# Mutations in an antibody Fv designed against an LprI-like domain

The starting design was an antibody Fv with no reliably defined position on its target, a bacterial lysozyme inhibitor LprI-like N-terminal domain-containing protein. All structures and binding effects came from computed models of the interface rather than from measurement.

Target sequence: MFTASSVRSQSIPKIDCNNAQTQSAMNICAAQQARTAELKLNLVYQRAISKFKGTPNEKQLVTAQRAWIQFRDASCTFERDRFKGGTIAPLMYSSCLTELTQQRTQALQRYLSE

Starting design: VH: QVQLQESGPGLVKPSETLSLTCTVSGGSIDDIYLAWGWIRQPPGKGLEWIGSIDDSGSTNYNPSLKSRVTISVDTSKNQFSLKMNSMTAADTAVYYCARIRRTTTGEEVPFSYQFFDYWGQGTLVTVSS VL: QSALTQPPSVSGAPGQRVAISCTGSSANIGDNNLVHWYQQLPRTAPKLLIYGNSFRPSGVPDRFSGSQSGTSASLVITGLQPEDEADYFCQSVDSSGKNVVFGTGTKVTVL

This is the structural model for those sequences.
């Protein structure tokens, strides 16, 4: 007997993030929010780097952003691990990522308005 | 703005190694939110991802090609390169280099993304004796 | 490993609305994956059209829109124009976060 590779995909029910009521749905929606925040930061960061291109501040901003990523990951791991073993832990992690990422985006946006 | 340009031979003999270079201008290759990729397209066919490399030199390869592919980066020249061993007629394709925007968050967060926001013009590589 | 499935072709008259589906396994399109779209005009390189399911890069007209629901994504073109005649590809990254997966491609014909 030989099992063939799956030849069709199956639909996953759509999660309504305006009305997420299970822990699993809330975790998924928080992860979506974290990814959306990261996409925005990525774009704002590229605009900020571009503004300082050719100056010493370009390299300084790269260094600051790398340090910020390390801070983000450590901070959010700490927040998640306060709930280690619980089904809420992914929510706490993603919510931490969103908050810190939005704060960083706002900080970088100030350079674009100068 | 950012431009990518492929360079290398257009003709490769069967069993030989393809070597392509992508030169990046208008932007730095050394960026934590970016990676650099190779994609190919056989004539009249779809797109096939070959692999990518990030600013730290970490690579990811298409599993079906991994045994024959090496991607490298030279930050001093603002270039990245593709080597593909054991070329056959099935490898005849247009080869594109492209810039990738990617996630920087840890592997435990779903919705990882990689997408190709700037592409080179492509170079046709024909495998023929 | 497996490609995302797209219809081989769709067509419409100028001014009409067309939609292109992109379907994958839950590993390739689902609660953990974002879908991106590329336009490839004849004899040119692909160009980013939509990223992150629904975001348009600067310079892409708002008549192009994207969405994702379940294991399916959709690119919609409203107000179809002759210059929209091209091949369109969807793309995701699989659930490992490492493997890029392209769709099979859809030729849009303007009648």
């Amino acid at each position: 007997m030989f099992t063939a590779s799956s030849v069709r995909s199956q639909s996953i029910p759509k999660i309504d993030c305006n009305n997420a009521q299970t822990q699993s749905a809330m975790n998924i929606c928080a992860a979506q929010q974290a990814r959306t925040a990261e996409l925005k930061l990525n774009l704002v960061y590229q605009r900020a780097i571009s503004k300082f291109k050719g100056t010493p501040n370009e390299k300084q901003l790269v260094t600051a952003q790398r340090a910020w990523i390390q801070f983000r990951d450590a901070s959010c791991t700490f927040e998640r691990d306060r709930f280690k073993g619980g089904t809420i832990a992914p929510l706490m992690y993603s919510s931490c990522l969103t908050e810190l990422t939005q704060q960083r985006t706002q900080a970088l946006q100030r350079y674009l308005s100068e | 703005q950012v431009q990518l340009q492929e360079s290398g031979p257009g003709l490769v003999k069967p069993s030989e190694t393809l070597s392509l270079t992508c030169t990046v201008s208008g932007g730095s290759i050394d960026d934590i939110y970016l990676a650099w990729g190779w994609i190919r397209q056989p004539p009249g066919k779809g797109l096939e991802w070959i692999g990518s490399i990030d600013d730290s030199g970490s690579t990811n390869y298409n599993p079906s090609l991994k045994s024959r592919v090496t991607i490298s980066v030279d930050t001093s020249k603002n270039q990245f390169s593709l080597k593909m061993n054991s070329m056959t007629a099935a490898d005849t394709a247009v080869y594109y280099c492209a810039r990738i925007r990617r996630t920087t968050t840890g592997e435990e967060v779903p919705f990882s993304y990689q997408f190709f926001d700037y592409w080179g013009q492509g170079t046709l590589v024909t495998v023929s004796s | 490993q497996s490609a995302l499935t797209q219809p081989p072709s769709v067509s419409g008259a100028p001014g009409q609305r067309v939609a292109i589906s992109c379907t994958g396994s839950s590993a390739n399109i689902g609660d953990n994956n974002l879908v991106h779209w590329y336009q490839q005009l004849p004899r040119t390189a692909p160009k980013l059209l939509i990223y992150g399911n629904s975001f348009r890069p600067s310079g892409v007209p708002d008549r192009f829109s994207g969405s994702q629901s379940g294991t399916s994504a959709s690119l919609v073109i409203t107000g179809l124009q002759p210059e929209d005649e091209a091949d369109y590809f969807c793309q995701s990254v699989d659930s490992s976060g490492k493997n890029v997966v392209f769709g099979t491609g859809t030729k849009v014909t303007v009648l």

The prefixes H: and L: mark the antibody's heavy and light chains, each numbered sequentially. Unprefixed residues belong to the target. Each variant was built on, and compared with, the best design so far, called the template.

## 1. H:D31N + L:S26I

H:D31N + L:S26I was predicted to be beneficial and became the template. The Fv now took a defined position, with H:Asn31 in CDR-H1 resting against Tyr45 and hydrogen-bonding to Gln46, while L:Ile26 in CDR-L1 only grazed Ile12. An amide may suit these uncharged partners better than a carboxylate, although neither mutation was tested alone.

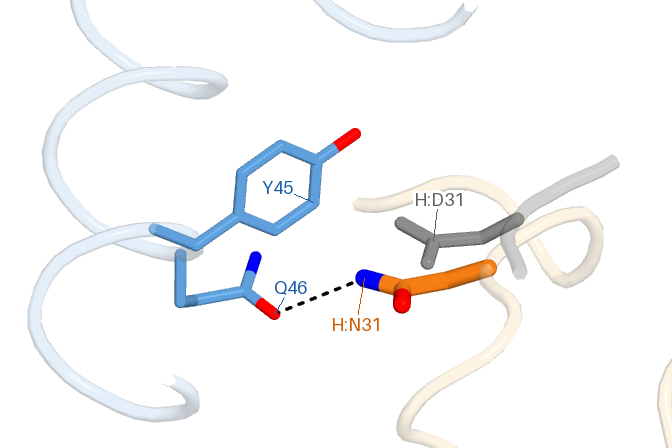
H:D31N, with the old side chain in gray, the new one in orange, and target residues Tyr45 and Gln46 in blue. Dashes in these pictures mark polar contacts in a single prediction; some don't hold up in repeat predictions, and the text doesn't count them.

## 2. H:R102P + L:Y51F

H:R102P + L:Y51F was predicted to be strongly deleterious. In the template, H:Arg102 in CDR-H3 brushed Asn42, and framework residue L:Tyr51 lay against Leu39. The variant could not be placed reliably. Proline may have distorted the loop, or the tyrosine hydroxyl may have mattered.

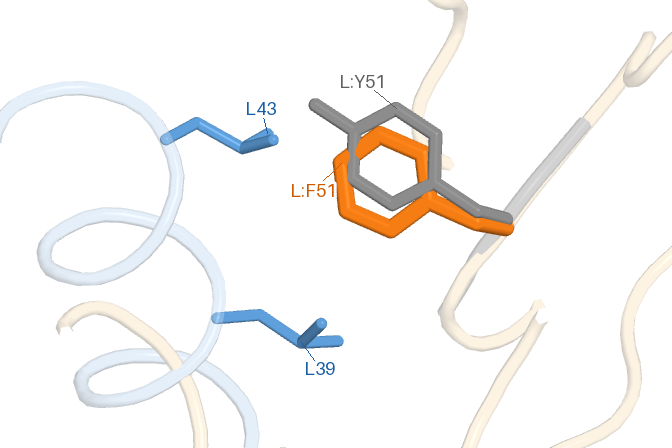
L:Y51F laid onto the template's pose, near Leu39 and Leu43.

## 3. H:D30Q + H:Y33T

The H:D30Q + H:Y33T variant was predicted to bind far more weakly. In CDR-H1, H:Asp30 had formed a salt bridge with Arg66, while H:Tyr33 had packed against Asn42, Tyr45, Gln65 and Ile69 and hydrogen-bonded to Gln65. Removing both the charge and the ring plausibly explained why no clear binding mode remained.

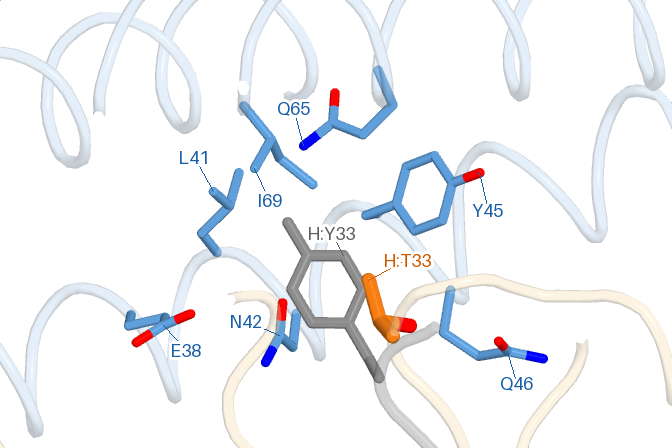
H:Y33T among Asn42, Tyr45, Gln65 and Ile69.

## 4. H:R99Y

A strongly deleterious effect was predicted for H:R99Y. H:Arg99 in CDR-H3 had made only marginal contact with Gln46, yet the variant lost its defined orientation. The contacts did not explain this result, though a role in supporting the loop was possible.

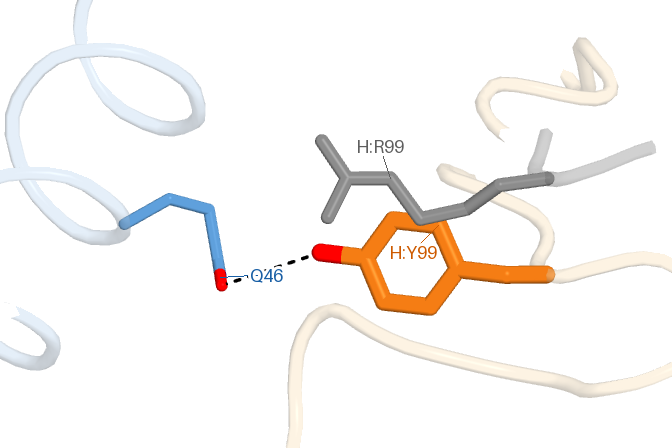
H:R99Y beside Gln46.

## 5. H:F111Q

H:F111Q was predicted to be deleterious. H:Phe111 in CDR-H3 had covered Ile28, Ala31, Gln32 and Arg35, with a backbone hydrogen bond to Arg35. With glutamine, the placement became uncertain, perhaps because a flexible polar side chain could not replace a broad nonpolar ring on this helical surface.

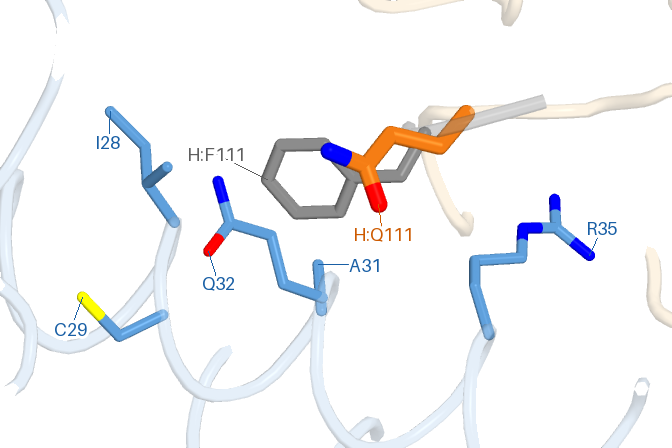
H:F111Q with Ile28, Ala31, Gln32 and Arg35.

## 6. H:Y33W + L:F55L

With H:Y33W + L:F55L, the Fv was predicted to bind more weakly, and no dependable pose emerged. Tryptophan is aromatic but may have fitted poorly where H:Tyr33 had met Tyr45 and Ile69 and hydrogen-bonded to Gln65. L:Phe55 in CDR-L2 had made no consistent target contact, but its contribution could not be excluded.

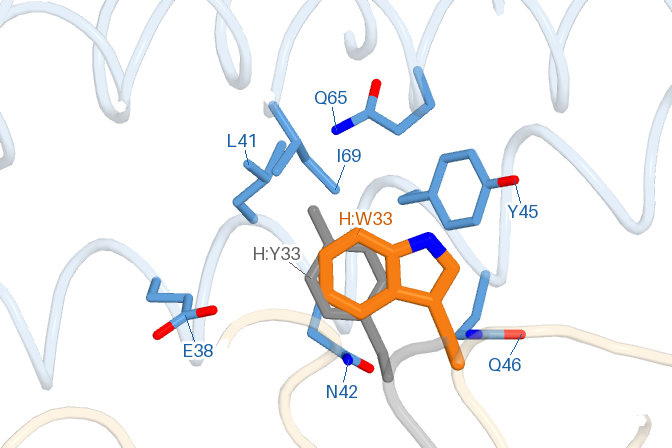
H:Y33W near Asn42, Tyr45, Gln65 and Ile69.

## 7. H:E107L + H:Y113I

Much weaker binding was predicted for H:E107L + H:Y113I, both in CDR-H3. H:Glu107 had lacked a regular partner on the target, whereas H:Tyr113 had lain against Arg35 and Leu39 and hydrogen-bonded to Glu38. The variant had no well-defined interface. Loss of the tyrosine's ring and hydroxyl was a plausible cause, but this pair did not isolate it.

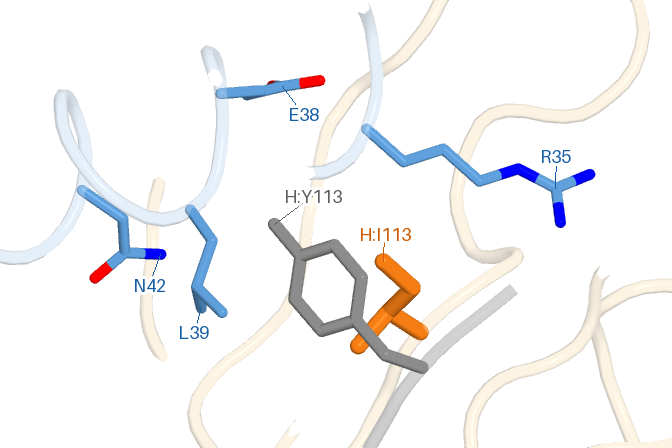
H:Y113I beside Arg35, Glu38 and Leu39.

## 8. H:I32W + L:D31Y

H:I32W + L:D31Y was predicted to be deleterious. H:Ile32 in CDR-H1 had made a hydrophobic contact with Ile69, while L:Asp31 in CDR-L1 had no persistent target contact. The variant's position was unresolved, and either bulky replacement might have crowded its surroundings.

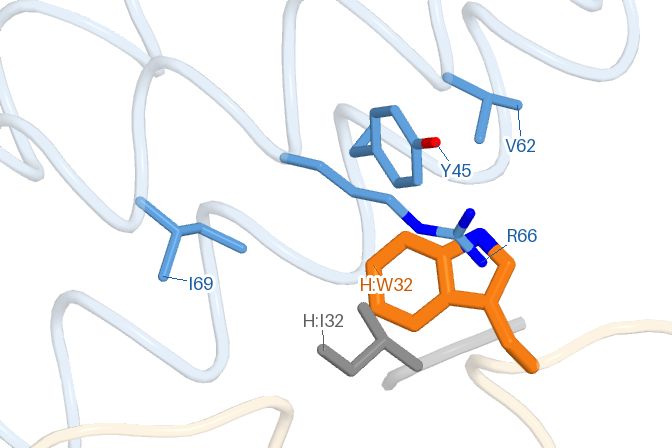
H:I32W with Tyr45, Val62, Arg66 and Ile69.

## 9. H:F111I

The H:F111I variant was predicted to bind more weakly. The packing of H:Phe111 on the patch from Ile28 to Arg35 gave way to an uncertain pose. Together with variant 5, this suggested that hydrophobicity alone was insufficient and that the ring's size or flat shape mattered.

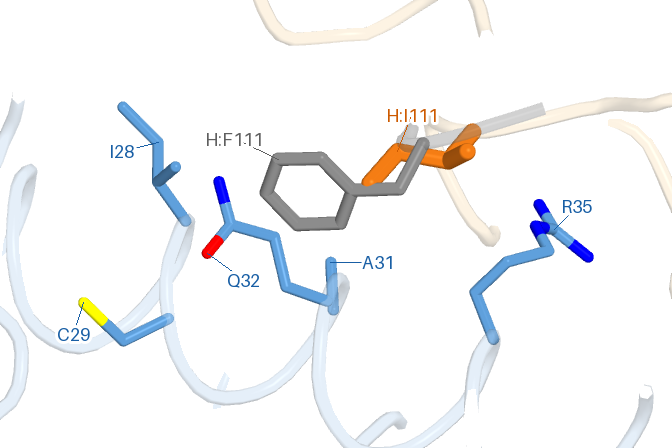
H:F111I near Ile28, Ala31, Gln32 and Arg35.

## 10. H:R99K + L:L34I

A deleterious effect was predicted for H:R99K + L:L34I. H:Arg99 had only skimmed Gln46, and L:Leu34 in CDR-L1 had not engaged the target consistently. Both mutations were conservative, yet the Fv could no longer be positioned with confidence. The contacts offered no explanation.

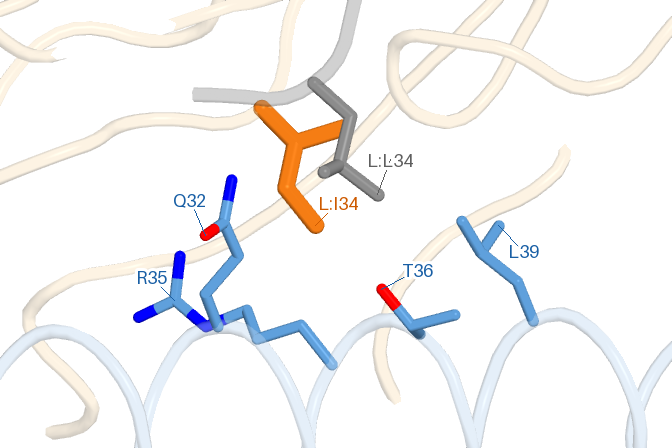
L:L34I with Gln32, Arg35, Thr36 and Leu39.

## 11. H:S112W + L:G30F

H:S112W + L:G30F was predicted to weaken binding. H:Ser112 in CDR-H3 had lightly touched Arg35, as L:Gly30 in CDR-L1 had Ile12. No clear pose remained, possibly because large rings at these small residues' sites clashed or reshaped the loops.

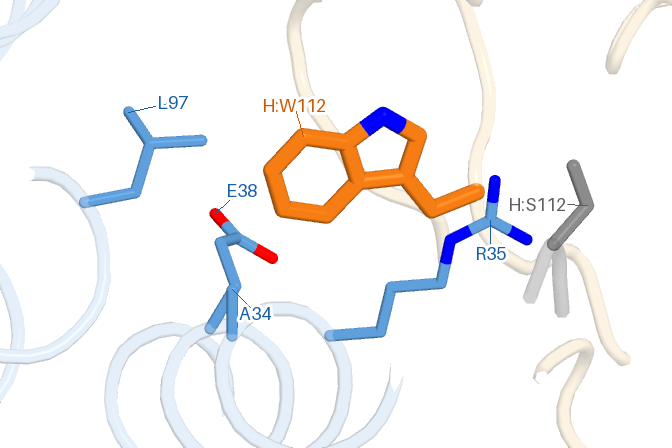
H:S112W near Ala34, Arg35, Glu38 and Leu97.

## 12. H:Y113G

H:Y113G was predicted to be strongly deleterious. It removed the side chain that had engaged Arg35, Glu38 and Leu39, and left the complex ill defined. This single mutation supported an important role for H:Tyr113, although glycine may also have loosened CDR-H3.

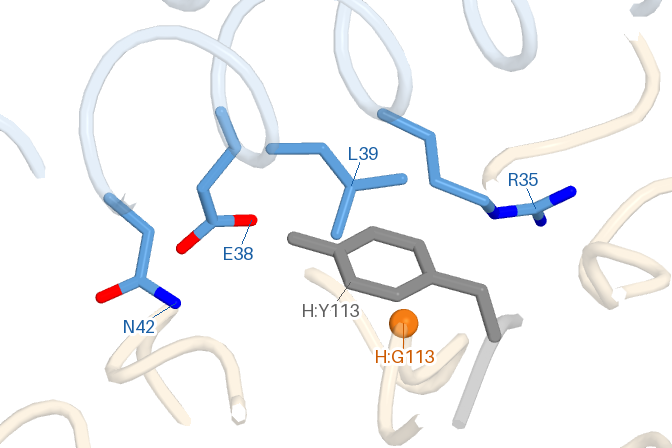
H:Y113G with Arg35, Glu38 and Leu39.

## 13. H:R101H

The H:R101H variant was predicted to bind far more tightly and became the template. H:Arg101 in CDR-H3 had hydrogen-bonded to Asn42 and Gln46 and packed against Asn42 and Leu43. Histidine kept only the interactions with Asn42. Elsewhere, H:Leu34 gained packing against Gln46, and H:Thr105 gained a backbone hydrogen bond to Glu38. Replacing a flexible cation with a largely neutral ring may have let the surrounding loops settle better.

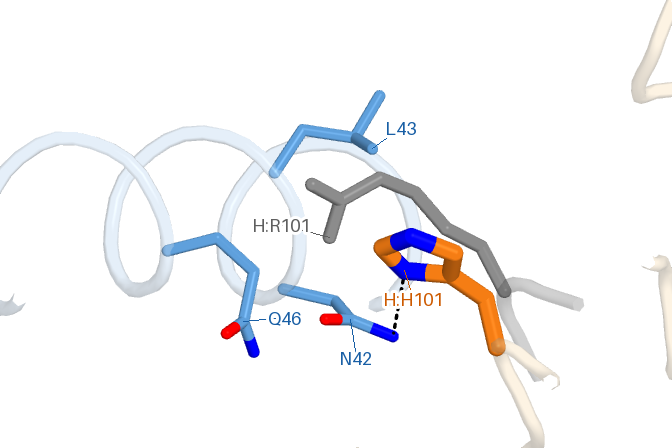
H:R101H beside Asn42, Leu43 and Gln46.

## 14. H:Y33I + L:F55L

Weaker binding was predicted for H:Y33I + L:F55L. H:Ile33 packed against Asn42, Tyr45 and Gln46, but lacked the tyrosine's contacts with Leu41, Gln65 and Ile69, including the Gln65 hydrogen bond, and its backbone hydrogen bond to Asn42. H:His101 also lost hold of Asn42, while L:Leu55 grazed Leu39 just as L:Phe55 had. These changes pointed to isoleucine's shorter reach, without ruling out an effect of L:F55L.

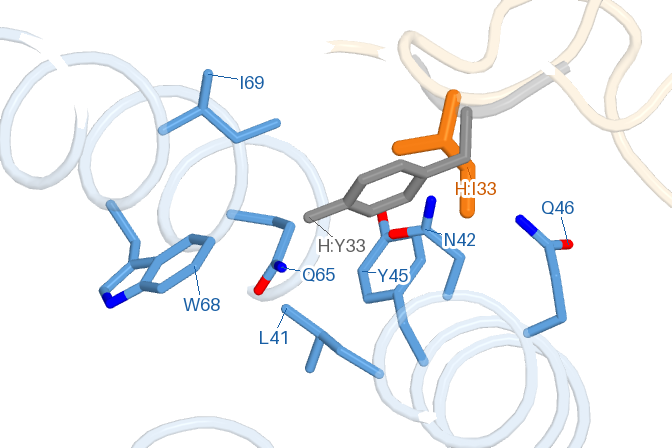
H:Y33I among Leu41, Asn42, Tyr45, Gln46, Gln65 and Ile69.

## 15. H:T105I

H:T105I was predicted to be strongly beneficial and was carried forward. H:Thr105 in CDR-H3 had hydrogen-bonded to Arg35, made a backbone hydrogen bond to Glu38 and rested on Leu97. Isoleucine packed against all three and made backbone hydrogen bonds to Arg35 and Glu38. Nearby, H:Thr103 exchanged packing on Arg35 for hydrogen bonds to Arg35 and Glu38, and H:Thr104 reached Ile69. The larger nonpolar side chain probably seated the loop more snugly against Leu97 and the aliphatic parts of the charged residues.

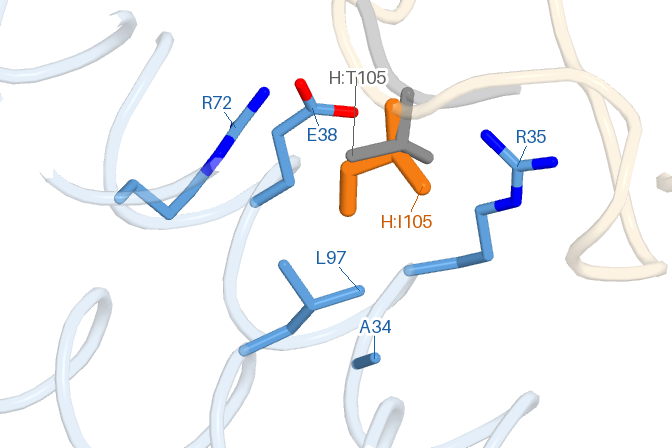
H:T105I with Arg35, Glu38 and Leu97.

## 16. H:H101W

H:H101W was predicted to be neutral, so the template was kept. Tryptophan lost histidine's hydrogen bond to Asn42 but extended the packing from Asn42 to Leu39 and Leu43, changes that may have offset each other. Its tolerance suggested that arginine's drawback here had been charge or flexibility rather than bulk.

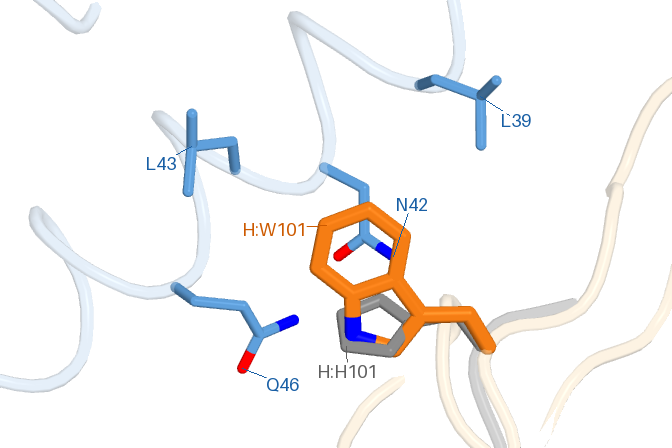
H:H101W beside Leu39, Asn42 and Leu43.

## Final design and target preferences

The best design was variant 15, carrying H:D31N + H:R101H + H:T105I + L:S26I. It was predicted to bind far more tightly than the starting design, through a confidently modelled interface.

Final design: VH: QVQLQESGPGLVKPSETLSLTCTVSGGSIDNIYLAWGWIRQPPGKGLEWIGSIDDSGSTNYNPSLKSRVTISVDTSKNQFSLKMNSMTAADTAVYYCARIHRTTIGEEVPFSYQFFDYWGQGTLVTVSS VL: QSALTQPPSVSGAPGQRVAISCTGSIANIGDNNLVHWYQQLPRTAPKLLIYGNSFRPSGVPDRFSGSQSGTSASLVITGLQPEDEADYFCQSVDSSGKNVVFGTGTKVTVL

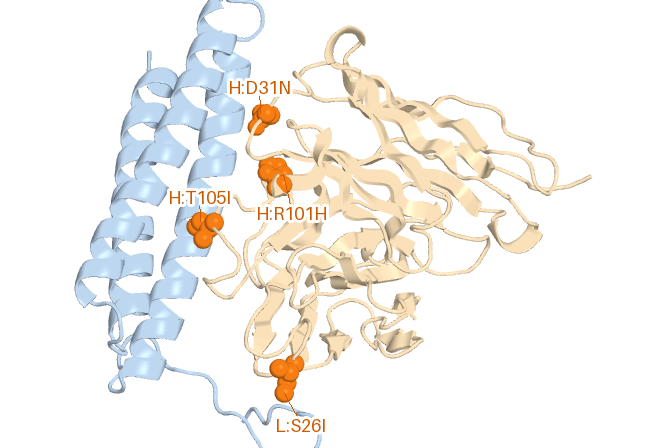
The final complex, with the target in pale blue, the Fv in pale orange, and side chains that differ from the start as orange spheres.

The predictions favored an interface carried by CDR-H3 and CDR-H1 across the target's helices. Single mutations gave the clearest preferences: an aromatic ring at H:111 over Ile28 and Ala31, tyrosine at H:113 against Arg35, Glu38 and Leu39, nonpolar isoleucine at H:105 by Leu97, and histidine or tryptophan rather than arginine at H:101. H:Thr103, H:Thr104 and the CDR-H3 backbone supplied hydrogen bonds to the charged patch of Arg35, Glu38 and Arg72.

In CDR-H1, where the evidence came from paired mutations, the models favored tyrosine at H:33 reaching Gln65, an amide at H:31 for Gln46, an aliphatic residue at H:32 for Ile69, and an acid at H:30, which joined H:Asp55 in pairing with Arg66. L:Tyr51 added packing on Leu39 and Leu43, and L:Phe55 on Thr36.

The predictions argued against removing the rings at H:33, H:111 and H:113, and against replacing H:Arg99 despite its slight target contact. Less certainly, they also disfavored proline at H:102 and tryptophan at H:32, H:33 or H:112.